Scientist: The target is phosphoglycolate phosphatase from Yersinia pseudotuberculosis serotype I. The site combines a helical surface with neighboring loops, and the binder is a nanobody.

Target sequence: MVKFKAIRGVAFDLDGTLVDSAPGLARAIDMALAHQGLPAAGEALVSTWIGNGADVLVERALHWAGREHNAQLVAQTRELFDHYYAKTVEQGSQLFPQVKATLAQLAANGLPIGLITNKPTPFVAPLLTSLGIADYFSVIIGGDDVVVKKPHPAPLYLLLGKLGLHAREMLFVGDSRNDIMAAQAAGCPCIGLTYGYNYGEAIATSHPDCVLAHFADLLPAIGLPSLKDQEV

Starting nanobody: QLQLVESGGGLVQAGGSLRLSCTASGRYVGIGWFRQGPGKEREFVALIDVNRGKTYYADSVKGRFTISRDNAKNTLYLQMNSLKSEDTAVYYCAAIQNDPDSPSSTVYWGKGTRVTVSS

The two are predicted to dock like this:
């Protein structure tokens, strides 16, 4: 059923929306913990901490490991995390089902595609290249490309300016309340995905314009043919 | 106010099967099982990421154990098949809760249920 009309561009979050990033993040966290003489958390636990950026991820890992939060320890561990993640960002990360095929259909229909992620900018392009999706994105806005990250609308305003679009013409698709709040503050229509990293809360609680369980279902939501009519 | 109550432990012969249950009240981002064998550190067994429904297993139990959840009963299950003597442990239900007002994260533990696998 068509939910969104007059869409002239689509923008996506990365971690939890396009990419299951938990393996690379977990390895980097565990390497940083090991350097500090602390026990590994493992991918299962780390996956429950993702979604608020690297500083919060490090703080949660340190708290689990029995170390109290202080700014110096967080900064030191964050530096270790960044060092190790530069090596692990590509390991084990996978696209969610039908992501690549869906991006290809958006491009085939002449829709510019943007990326807006709180992930630190240096880690974005290597990940996209390793997953074979880098060339779909007209504009990429990483966490270091803005002064203020999602849930603030600033990254969406920057993307709208670069694409030359009115806010109501750009559909934003994400998996967390940070995405939905940023889109609502910018005046962009938004889709919330159920399968990402949303702090143990249902994405519907943030009242996105549409909730989807499968990434490819965004195609019929904007009036394009579903992938079920195509072999993938 | 997370409360976790395990059941289903017992004595079983090697090669046998057992199903553990955990009733869990409250909100959590992950729920699963850890175990502590005699003279060993507590170790991860299996976990469900609640929002994504993704399941994780320790390598030592992959293919033999299945984690599942009945949302209507607020009950987590661990189906344990092809049990080995190495699986002898106290099994703990664990729930992960993230603090909405800080970056802290807490693991809540049940009291445990004993599983003994005899040869």
């Amino acid at each position: 059923m068509v939910k969104f009309k007059a869409i002239r561009g689509v923008a996506f979050d990365l971690d939890g929306t396009l990419v299951d990033s938990a393996p690379g993040l977990a390895r980097a966290i565990d390497m940083a913990l090991a350097h500090q003489g602390l026990p590994a958390a493992g991918e299962a636990l780390v996956s429950t901490w993702i979604g608020n950026g690297a500083d919060v991820l490090v703080e949660r890992a340190l708290h689990w490991a029995g170390r109290e939060h202080n700014a110096q320890l967080v900064a030191q561990t964050r530096e270790l995390f960044d060092h190790y993640y530069a090596k692990t960002v590509e390991q084990g990360s996978q696209l969610f089902p039908q992501v690549k095929a869906t991006l290809a259909q958006l491009a085939a229909n002449g829709l510019p595609i943007g990326l807006i992620t709180n992930k630190p900018t240096p880690f974005v392009a290597p990940l996209l290249t390793s997953l074979g999706i880098a060339d779909y994105f007209s504009v990429i806005i990483g966490g270091d490309d803005v002064v203020v990250k999602k849930p603030h609308p600033a990254p969406l305003y920057l993307l709208l300016g670069k694409l030359g679009l009115h806010a109501r013409e750009m559909l934003f698709v994400g998996d967390s309340r940070n995405d939905i709040m940023a889109a609502q503050a910018a005046g962009c229509p938004c889709i919330g995905l159920t399968y990402g990293y949303n702090y143990g809360e249902a994405i519907a609680t943030s009242h996105p314009d549409c909730v989807l369980a499968h990434f490819a279902d965004l195609l019929p939501a904007i009036g394009l043919p579903s992938l079920k009519d195509q072999e993938v | 106010q997370l409360q976790l109550v395990e059941s289903g432990g017992g004595l079983v012969q090697a090669g046998g099967s057992l199903r553990l249950s955990c009733t869990a009240s409250g909100r959590y981002v992950g729920i699963g099982w850890f175990r502590q064998g005699p003279g060993k550190e507590r170790e991860f067994v299996a976990l469900i990421d609640v929002n994504r429904g993704k399941t994780y297993y320790a390598d030592s139990v992959k293919g033999r154990f299945t984690i599942s959840r009945d949302n209507a009963k607020n009950t987590l299950y661990l189906q344990m098949n092809s049990l080995k003597s190495e699986d002898t442990a106290v099994y703990y239900c664990a729930a992960i809760q993230n603090d909405p007002d800080s970056p802290s994260s807490t693991v809540y533990w049940g009291k445990g249920t004993r599983v003994t696998v005899s040869s």

Colleague: The structures and binding effects, however plausible, are computed rather than measured. Numbering runs sequentially along each chain, without an antibody scheme. Each candidate is made from the best design so far, the baseline, and compared with it.

Scientist: What does K54H do in CDR2, the nanobody's second binding loop?

Colleague: It is predicted to impair binding, so lysine stays. Lys54 forms a salt bridge with target Asp20, whereas histidine finds no lasting partner, probably because it is shorter and mostly uncharged. New contacts from binder Asn51 to target Gly196 and Tyr197 apparently don't compensate.

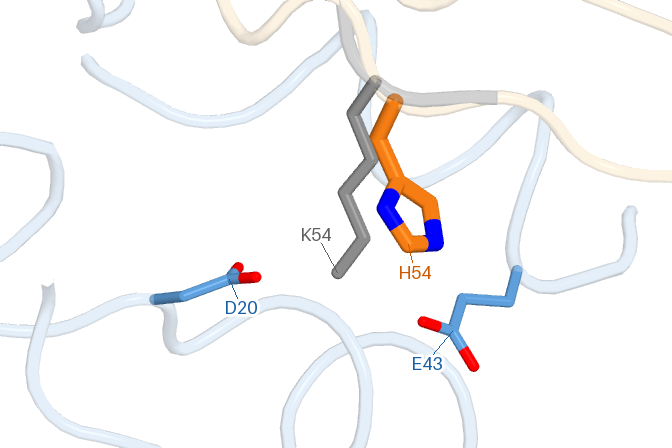
K54H, with the old side chain gray, the new one orange, and target Asp20 and Glu43 blue. In every panel, a dashed line is a polar contact in that particular model; a bond that most other predictions lack is treated as absent in the text.

Scientist: And N51Y in CDR2 together with V107I in CDR3?

Colleague: Predicted binding is about the same, and neither is kept. Both original residues only graze the target. Tyr51 hydrogen-bonds to the backbone of target Gly200 and lies against Glu201, while Ile107 meets target Leu45 and Trp64. The extra contact brings no evident benefit.

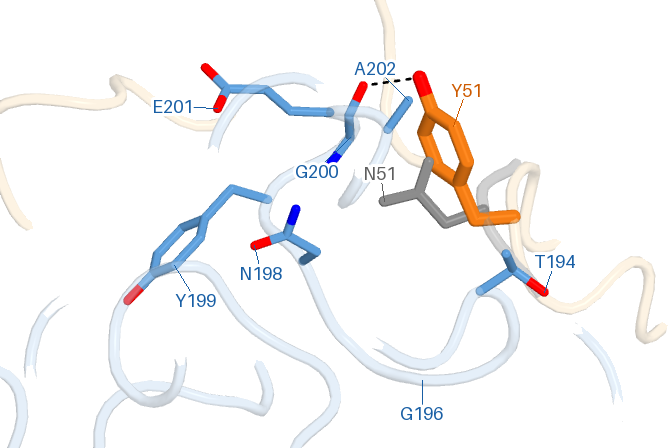
N51Y beside target Gly196 and the stretch from Asn198 to Ala202.

Scientist: What about S104L in CDR3?

Colleague: It leaves predicted binding essentially unchanged, and the baseline stands. Serine brushes target Arg60, while leucine rests against His63. Elsewhere, binder Asn51 and Arg52 gain contacts but Lys54 loses its salt bridge, so the changes may cancel.

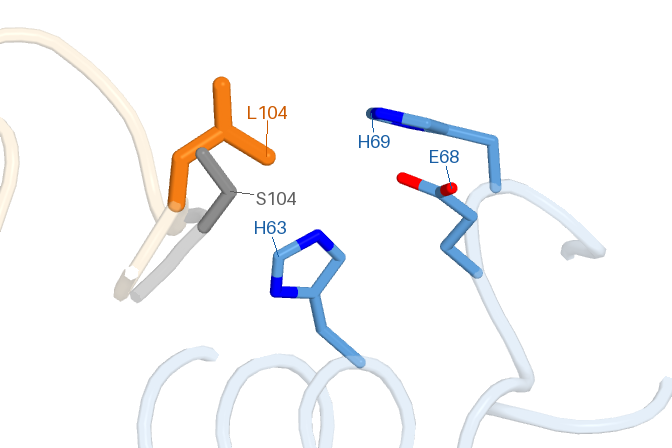
S104L with target His63, Glu68 and His69.

Scientist: How does N51Y fare alone?

Colleague: No real change in binding is predicted, so asparagine stays. Tyrosine again turns a glancing contact into a hydrogen bond with the backbone of target Gly200. A backbone bond to target Arg60 also passes from binder Pro103 to Asp99.

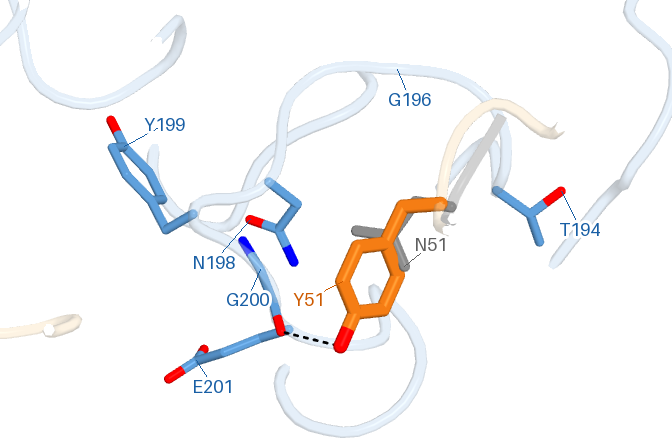
N51Y near target Asn198, Tyr199, Gly200 and Glu201.

Scientist: What happens next door with R52L?

Colleague: This replacement is predicted to improve binding, and it enters the baseline. Arg52 forms a salt bridge with target Asp20 and leans on Tyr195 and Tyr197. Leucine gives up the bridge and settles against target Phe96 and Tyr197. That aromatic patch may suit a hydrophobic side chain better than a charge that is costly to remove from water.

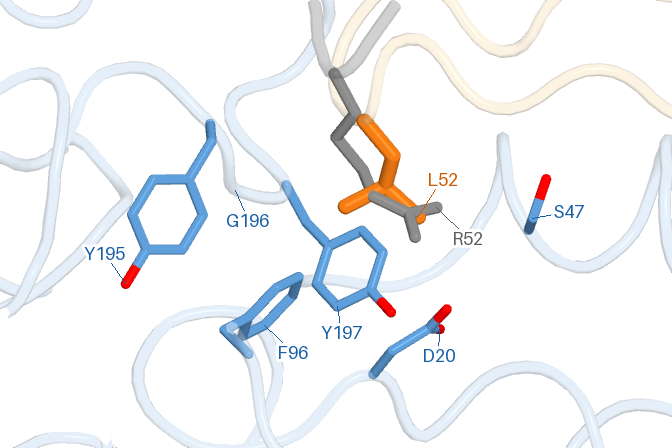
R52L among target Asp20, Phe96, Tyr195 and Tyr197.

Scientist: What comes of V29A in CDR1 plus S102G in CDR3?

Colleague: The pair is predicted to impair binding and is dropped. Val29 sits against target Thr48 and Tyr199, but alanine scarcely reaches Thr48. Gly102 keeps serine's backbone bond to target Arg60, though it may loosen the loop. Binder Asp49 and Tyr56 also lose contact with target Ser47. Neither replacement can be blamed separately.

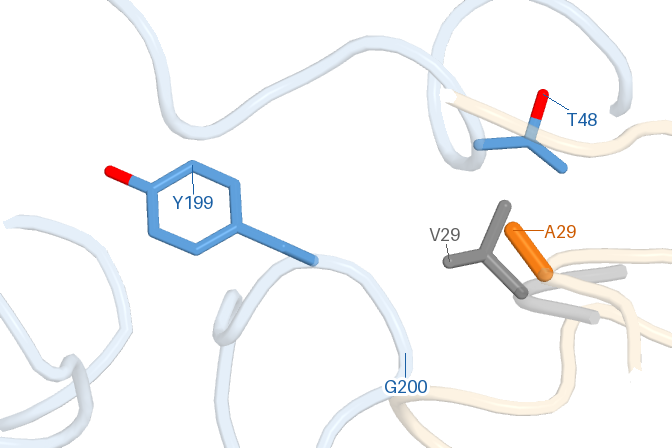
V29A with target Thr48, Tyr199 and Gly200.

Scientist: And S104P in CDR3?

Colleague: Binding is expected to stay level, so serine remains. Proline restricts the backbone but, like serine, only skims target Arg60. Small shifts elsewhere, including a new backbone bond from binder Pro100 to target Asn52, bring no net advantage.

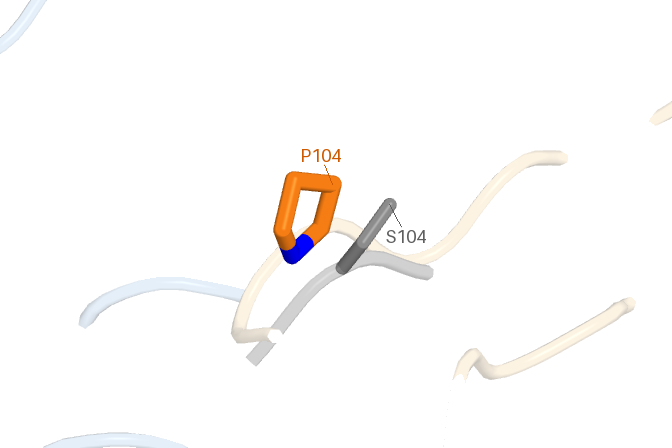
S104P, with no target residue close enough to draw.

Scientist: How about R27H in CDR1?

Colleague: The predicted effect on binding is neutral, and it isn't carried forward. In this baseline Arg27 lies against target Gly200. Histidine keeps that contact, touches Glu201 and hydrogen-bonds to the backbone of Tyr199, so this target loop seems to accept either side chain.

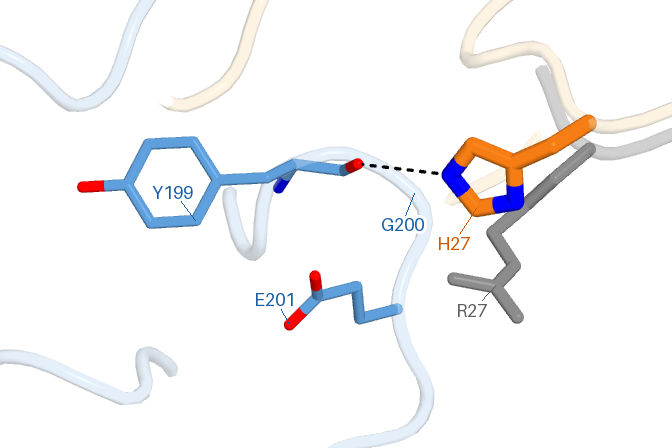
R27H beside target Tyr199, Gly200 and Glu201.

Scientist: What does T106Y do in CDR3?

Colleague: It makes little difference to predicted binding, and threonine stays. Neither residue holds a stable contact with the target, so the larger ring presumably has nothing to bury itself against.

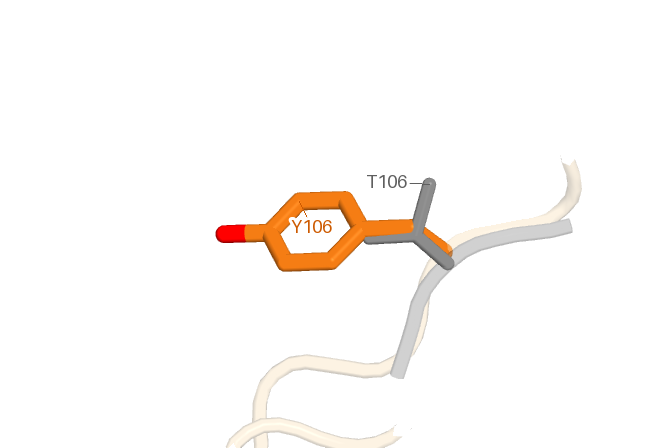
T106Y, with no target residue within drawing range.

Scientist: What about V29S in CDR1 with N98D in CDR3?

Colleague: Together they are predicted to impair binding severely, and both are discarded. In the baseline, Val29 contacts target Thr48 and Tyr199, while Asn98 hydrogen-bonds to the backbone of Thr48 and rests on target Arg60. The candidate has no reliable placement, so its contacts can't be read. Serine offers less hydrophobic surface and aspartate lacks asparagine's hydrogen-bond donor, and either could matter.

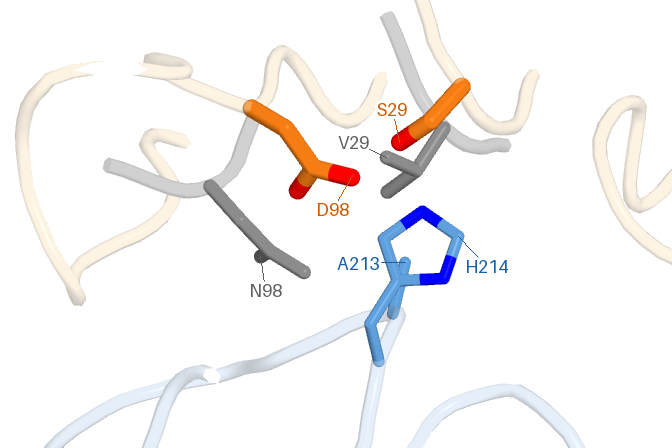
N98D and V29S, with the old binder overlaid on the new pose and target Ala213 and His214 drawn.

Scientist: Back in CDR2, how does K54N compare?

Colleague: Predicted binding holds steady, and the baseline keeps lysine. Lys54 now bridges to target Asp20 and Glu43, whereas asparagine hydrogen-bonds to Asp20 alone. A polar contact, which histidine fails to make in the starting background, may therefore serve without a positive charge.

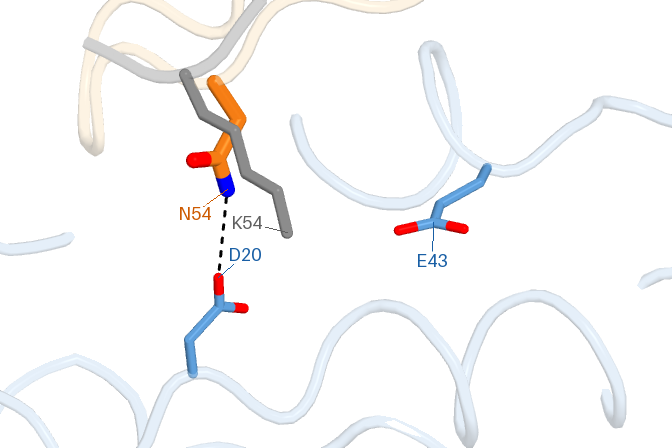
K54N with target Asp20 and Glu43.

Scientist: And Y56N, at the edge of CDR2, combined with N98E in CDR3?

Colleague: This candidate is predicted to impair binding greatly, so the baseline stands. It removes the Tyr56 ring from target Glu43, Ala44 and Ser47, along with the Asn98 amide that bonds to target Thr48. No trustworthy arrangement of the complex emerges, and this pair alone can't apportion the damage.

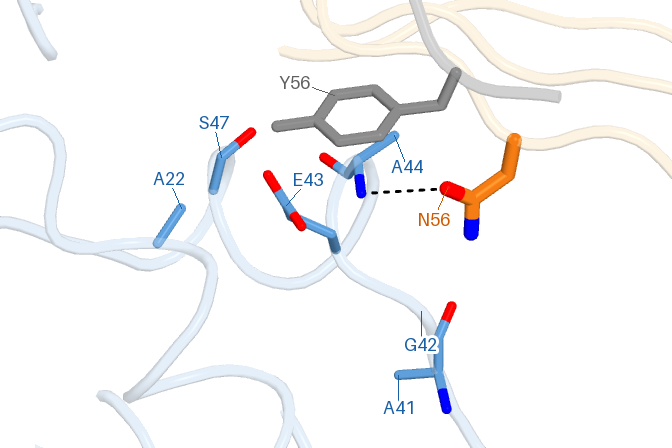
Y56N near target Ala41, Gly42, Glu43, Ala44 and Ser47.

Scientist: What does D49N do in CDR2?

Colleague: It is predicted to improve binding by a large margin, and joins R52L in the baseline. Asp49 hydrogen-bonds to target Ser47. Asparagine keeps that bond and adds one to the same residue's backbone. The two are nearly the same size, but an amide can donate to a backbone carbonyl. Shedding a charge at the interface may help too.

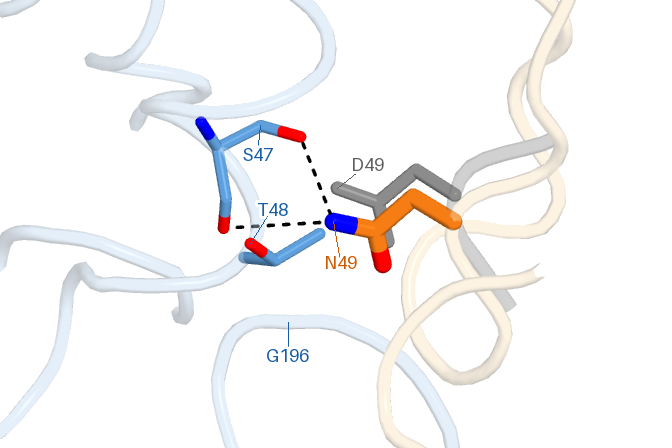
D49N with target Ser47, Thr48 and Gly196.

Scientist: What about Y56N by itself?

Colleague: On its own it is predicted to impair binding sharply, so tyrosine stays. In place of the ring covering target Glu43, Ala44 and Ser47, asparagine bonds to the backbones of Ala41, Glu43 and Ala44. Meanwhile, binder framework residues Phe34 and Phe44 lose their hold on target Leu45 and Ala44, and Asn49 loses its bond to the Ser47 backbone. The ring probably helps seat this whole face of the nanobody.

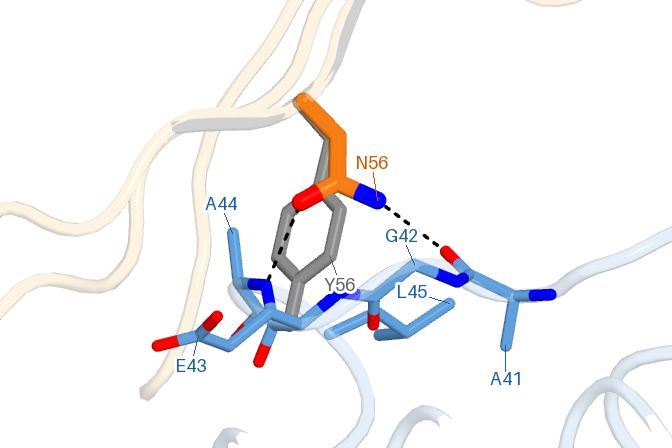
Y56N, with the old binder overlaid on the new pose and target Ala41 through Leu45 drawn.

Scientist: How do N49V in CDR2 and S104E in CDR3 fare together?

Colleague: They are predicted to impair binding, though with some doubt, and the pair is set aside. Valine's side chain can't make asparagine's two bonds to target Ser47 and hardly reaches the surface. Glu104, like serine, only brushes target Arg60. The lost bonds are the likelier cause, but aren't tested separately.

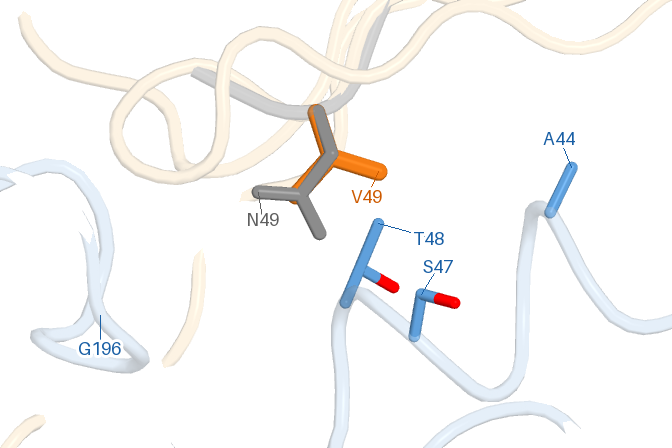
N49V beside target Ala44, Ser47, Thr48 and Gly196.

Scientist: And N51H in CDR2?

Colleague: Histidine is predicted to impair binding and isn't kept. In this baseline, Asn51 hydrogen-bonds along the target backbone from Asn198 to Glu201. His51 retains the bonds to Gly200 and Glu201 and gains a backbone bond with target Gly196, but loses those to Asn198 and Tyr199. The compact amide seems to fit better. Tyrosine's neutral result comes from a background where Asn51 has yet to engage this loop.

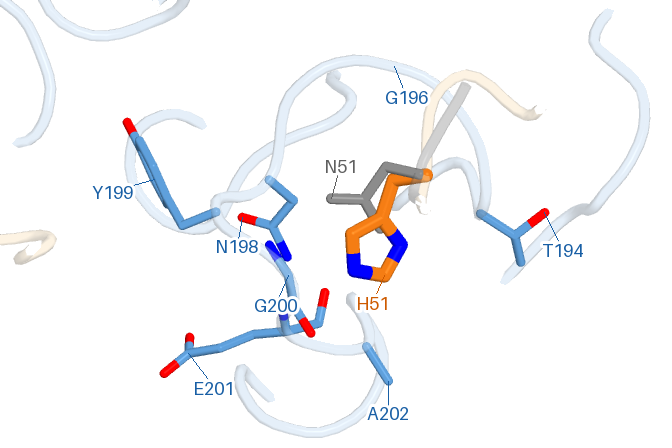
N51H with target Gly196 and Asn198 through Ala202.

Scientist: What about V29A in CDR1 paired with S104E in CDR3?

Colleague: This combination is predicted to improve binding and becomes the baseline. Alanine keeps valine's contacts with target Thr48 and Tyr199 but loses Gly200, while glutamate, like serine, only grazes target Arg60. The contacts don't explain the gain. Longer-range attraction to Arg60 is conceivable, but each replacement also appears in a less favorable pair, so neither earns the credit alone.

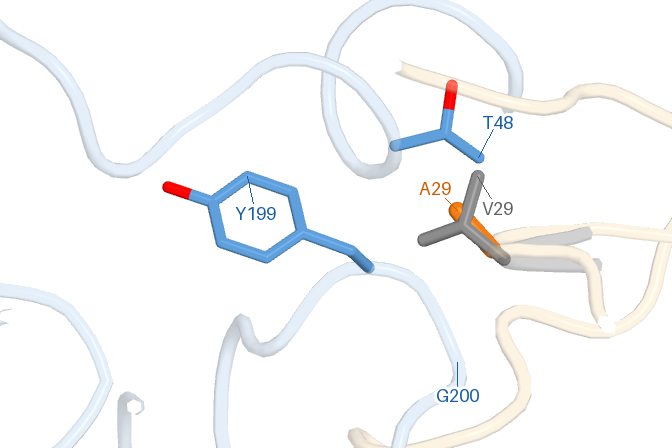
V29A beside target Thr48, Tyr199 and Gly200.

Scientist: What happens with N49F in CDR2 and N98V in CDR3?

Colleague: The prediction is that they impair binding, so both asparagines stay. Phe49 lies against target Ser47, Thr48 and Tyr197, and Val98 against target Thr48, Arg60 and Tyr199, but the amides' hydrogen bonds to Ser47 and Thr48 are gone. Binder Arg27 also loses a salt bridge to target Glu201. Nonpolar contact seems a poor substitute here, though the two effects can't be separated.

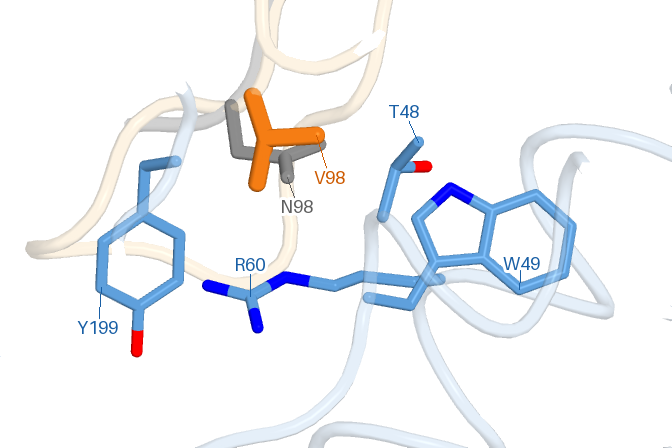
N98V among target Thr48, Trp49, Arg60 and Tyr199.

Scientist: And P103W in CDR3?

Colleague: Predicted binding is much the same, so proline stays. Pro103 touches target Glu59, and tryptophan extends that contact to His63 and His69. The contacts don't show why the larger footprint gains nothing.

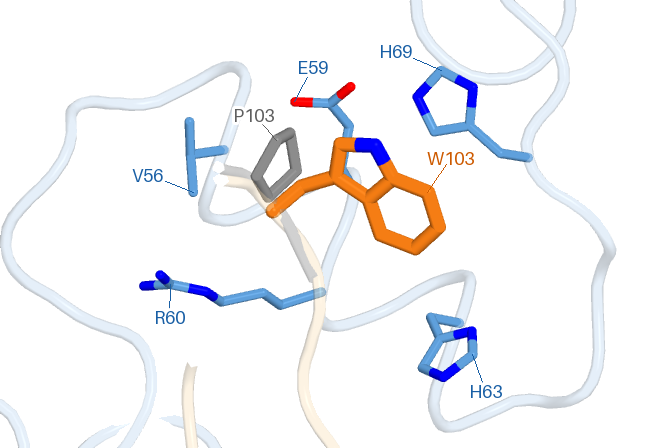
P103W with target Val56, Glu59, Arg60, His63 and His69.

Scientist: Which design comes out best overall?

Colleague: The one carrying V29A, D49N, R52L and S104E. Together they are predicted to improve binding greatly over the start, with a confidently modelled interface.

Final nanobody: QLQLVESGGGLVQAGGSLRLSCTASGRYAGIGWFRQGPGKEREFVALINVNLGKTYYADSVKGRFTISRDNAKNTLYLQMNSLKSEDTAVYYCAAIQNDPDSPESTVYWGKGTRVTVSS

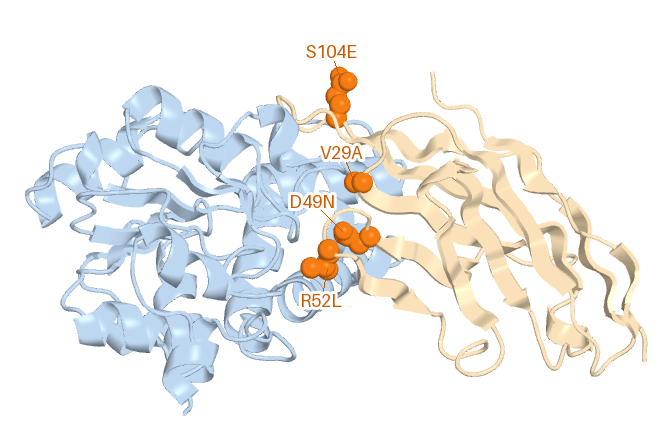
The final complex, with the target pale blue, the binder pale orange, and the V29A, D49N, R52L and S104E side chains as orange spheres.

Scientist: So what does this target want from a binder?

Colleague: The predictions favor compact, neutral amides facing the target's exposed backbone. Binder Asn49 at target Ser47 is the clearest case, followed by Asn51 along target Asn198 to Glu201. Asn98 at target Thr48 fits the pattern, although it is only ever replaced in pairs.

They also favor a hydrophobic Leu52 against target Phe96 and Tyr197, and an aromatic Tyr56 over target Glu43, Ala44 and Ser47, with binder Phe34 and Phe44 on the same helix. Binder position 54 suits a side chain able to bond with target Asp20, either lysine or asparagine. Ala29 and Glu104 are supported only as a pair.

They argue against losing the ring at binder position 56, against histidine at 51 or 54, and, less cleanly, against acidic or nonpolar residues in place of the amides at 49 and 98. Extra bulk at 103, 104, 106 or 107 brings no predicted gain in binding, even where it adds contact.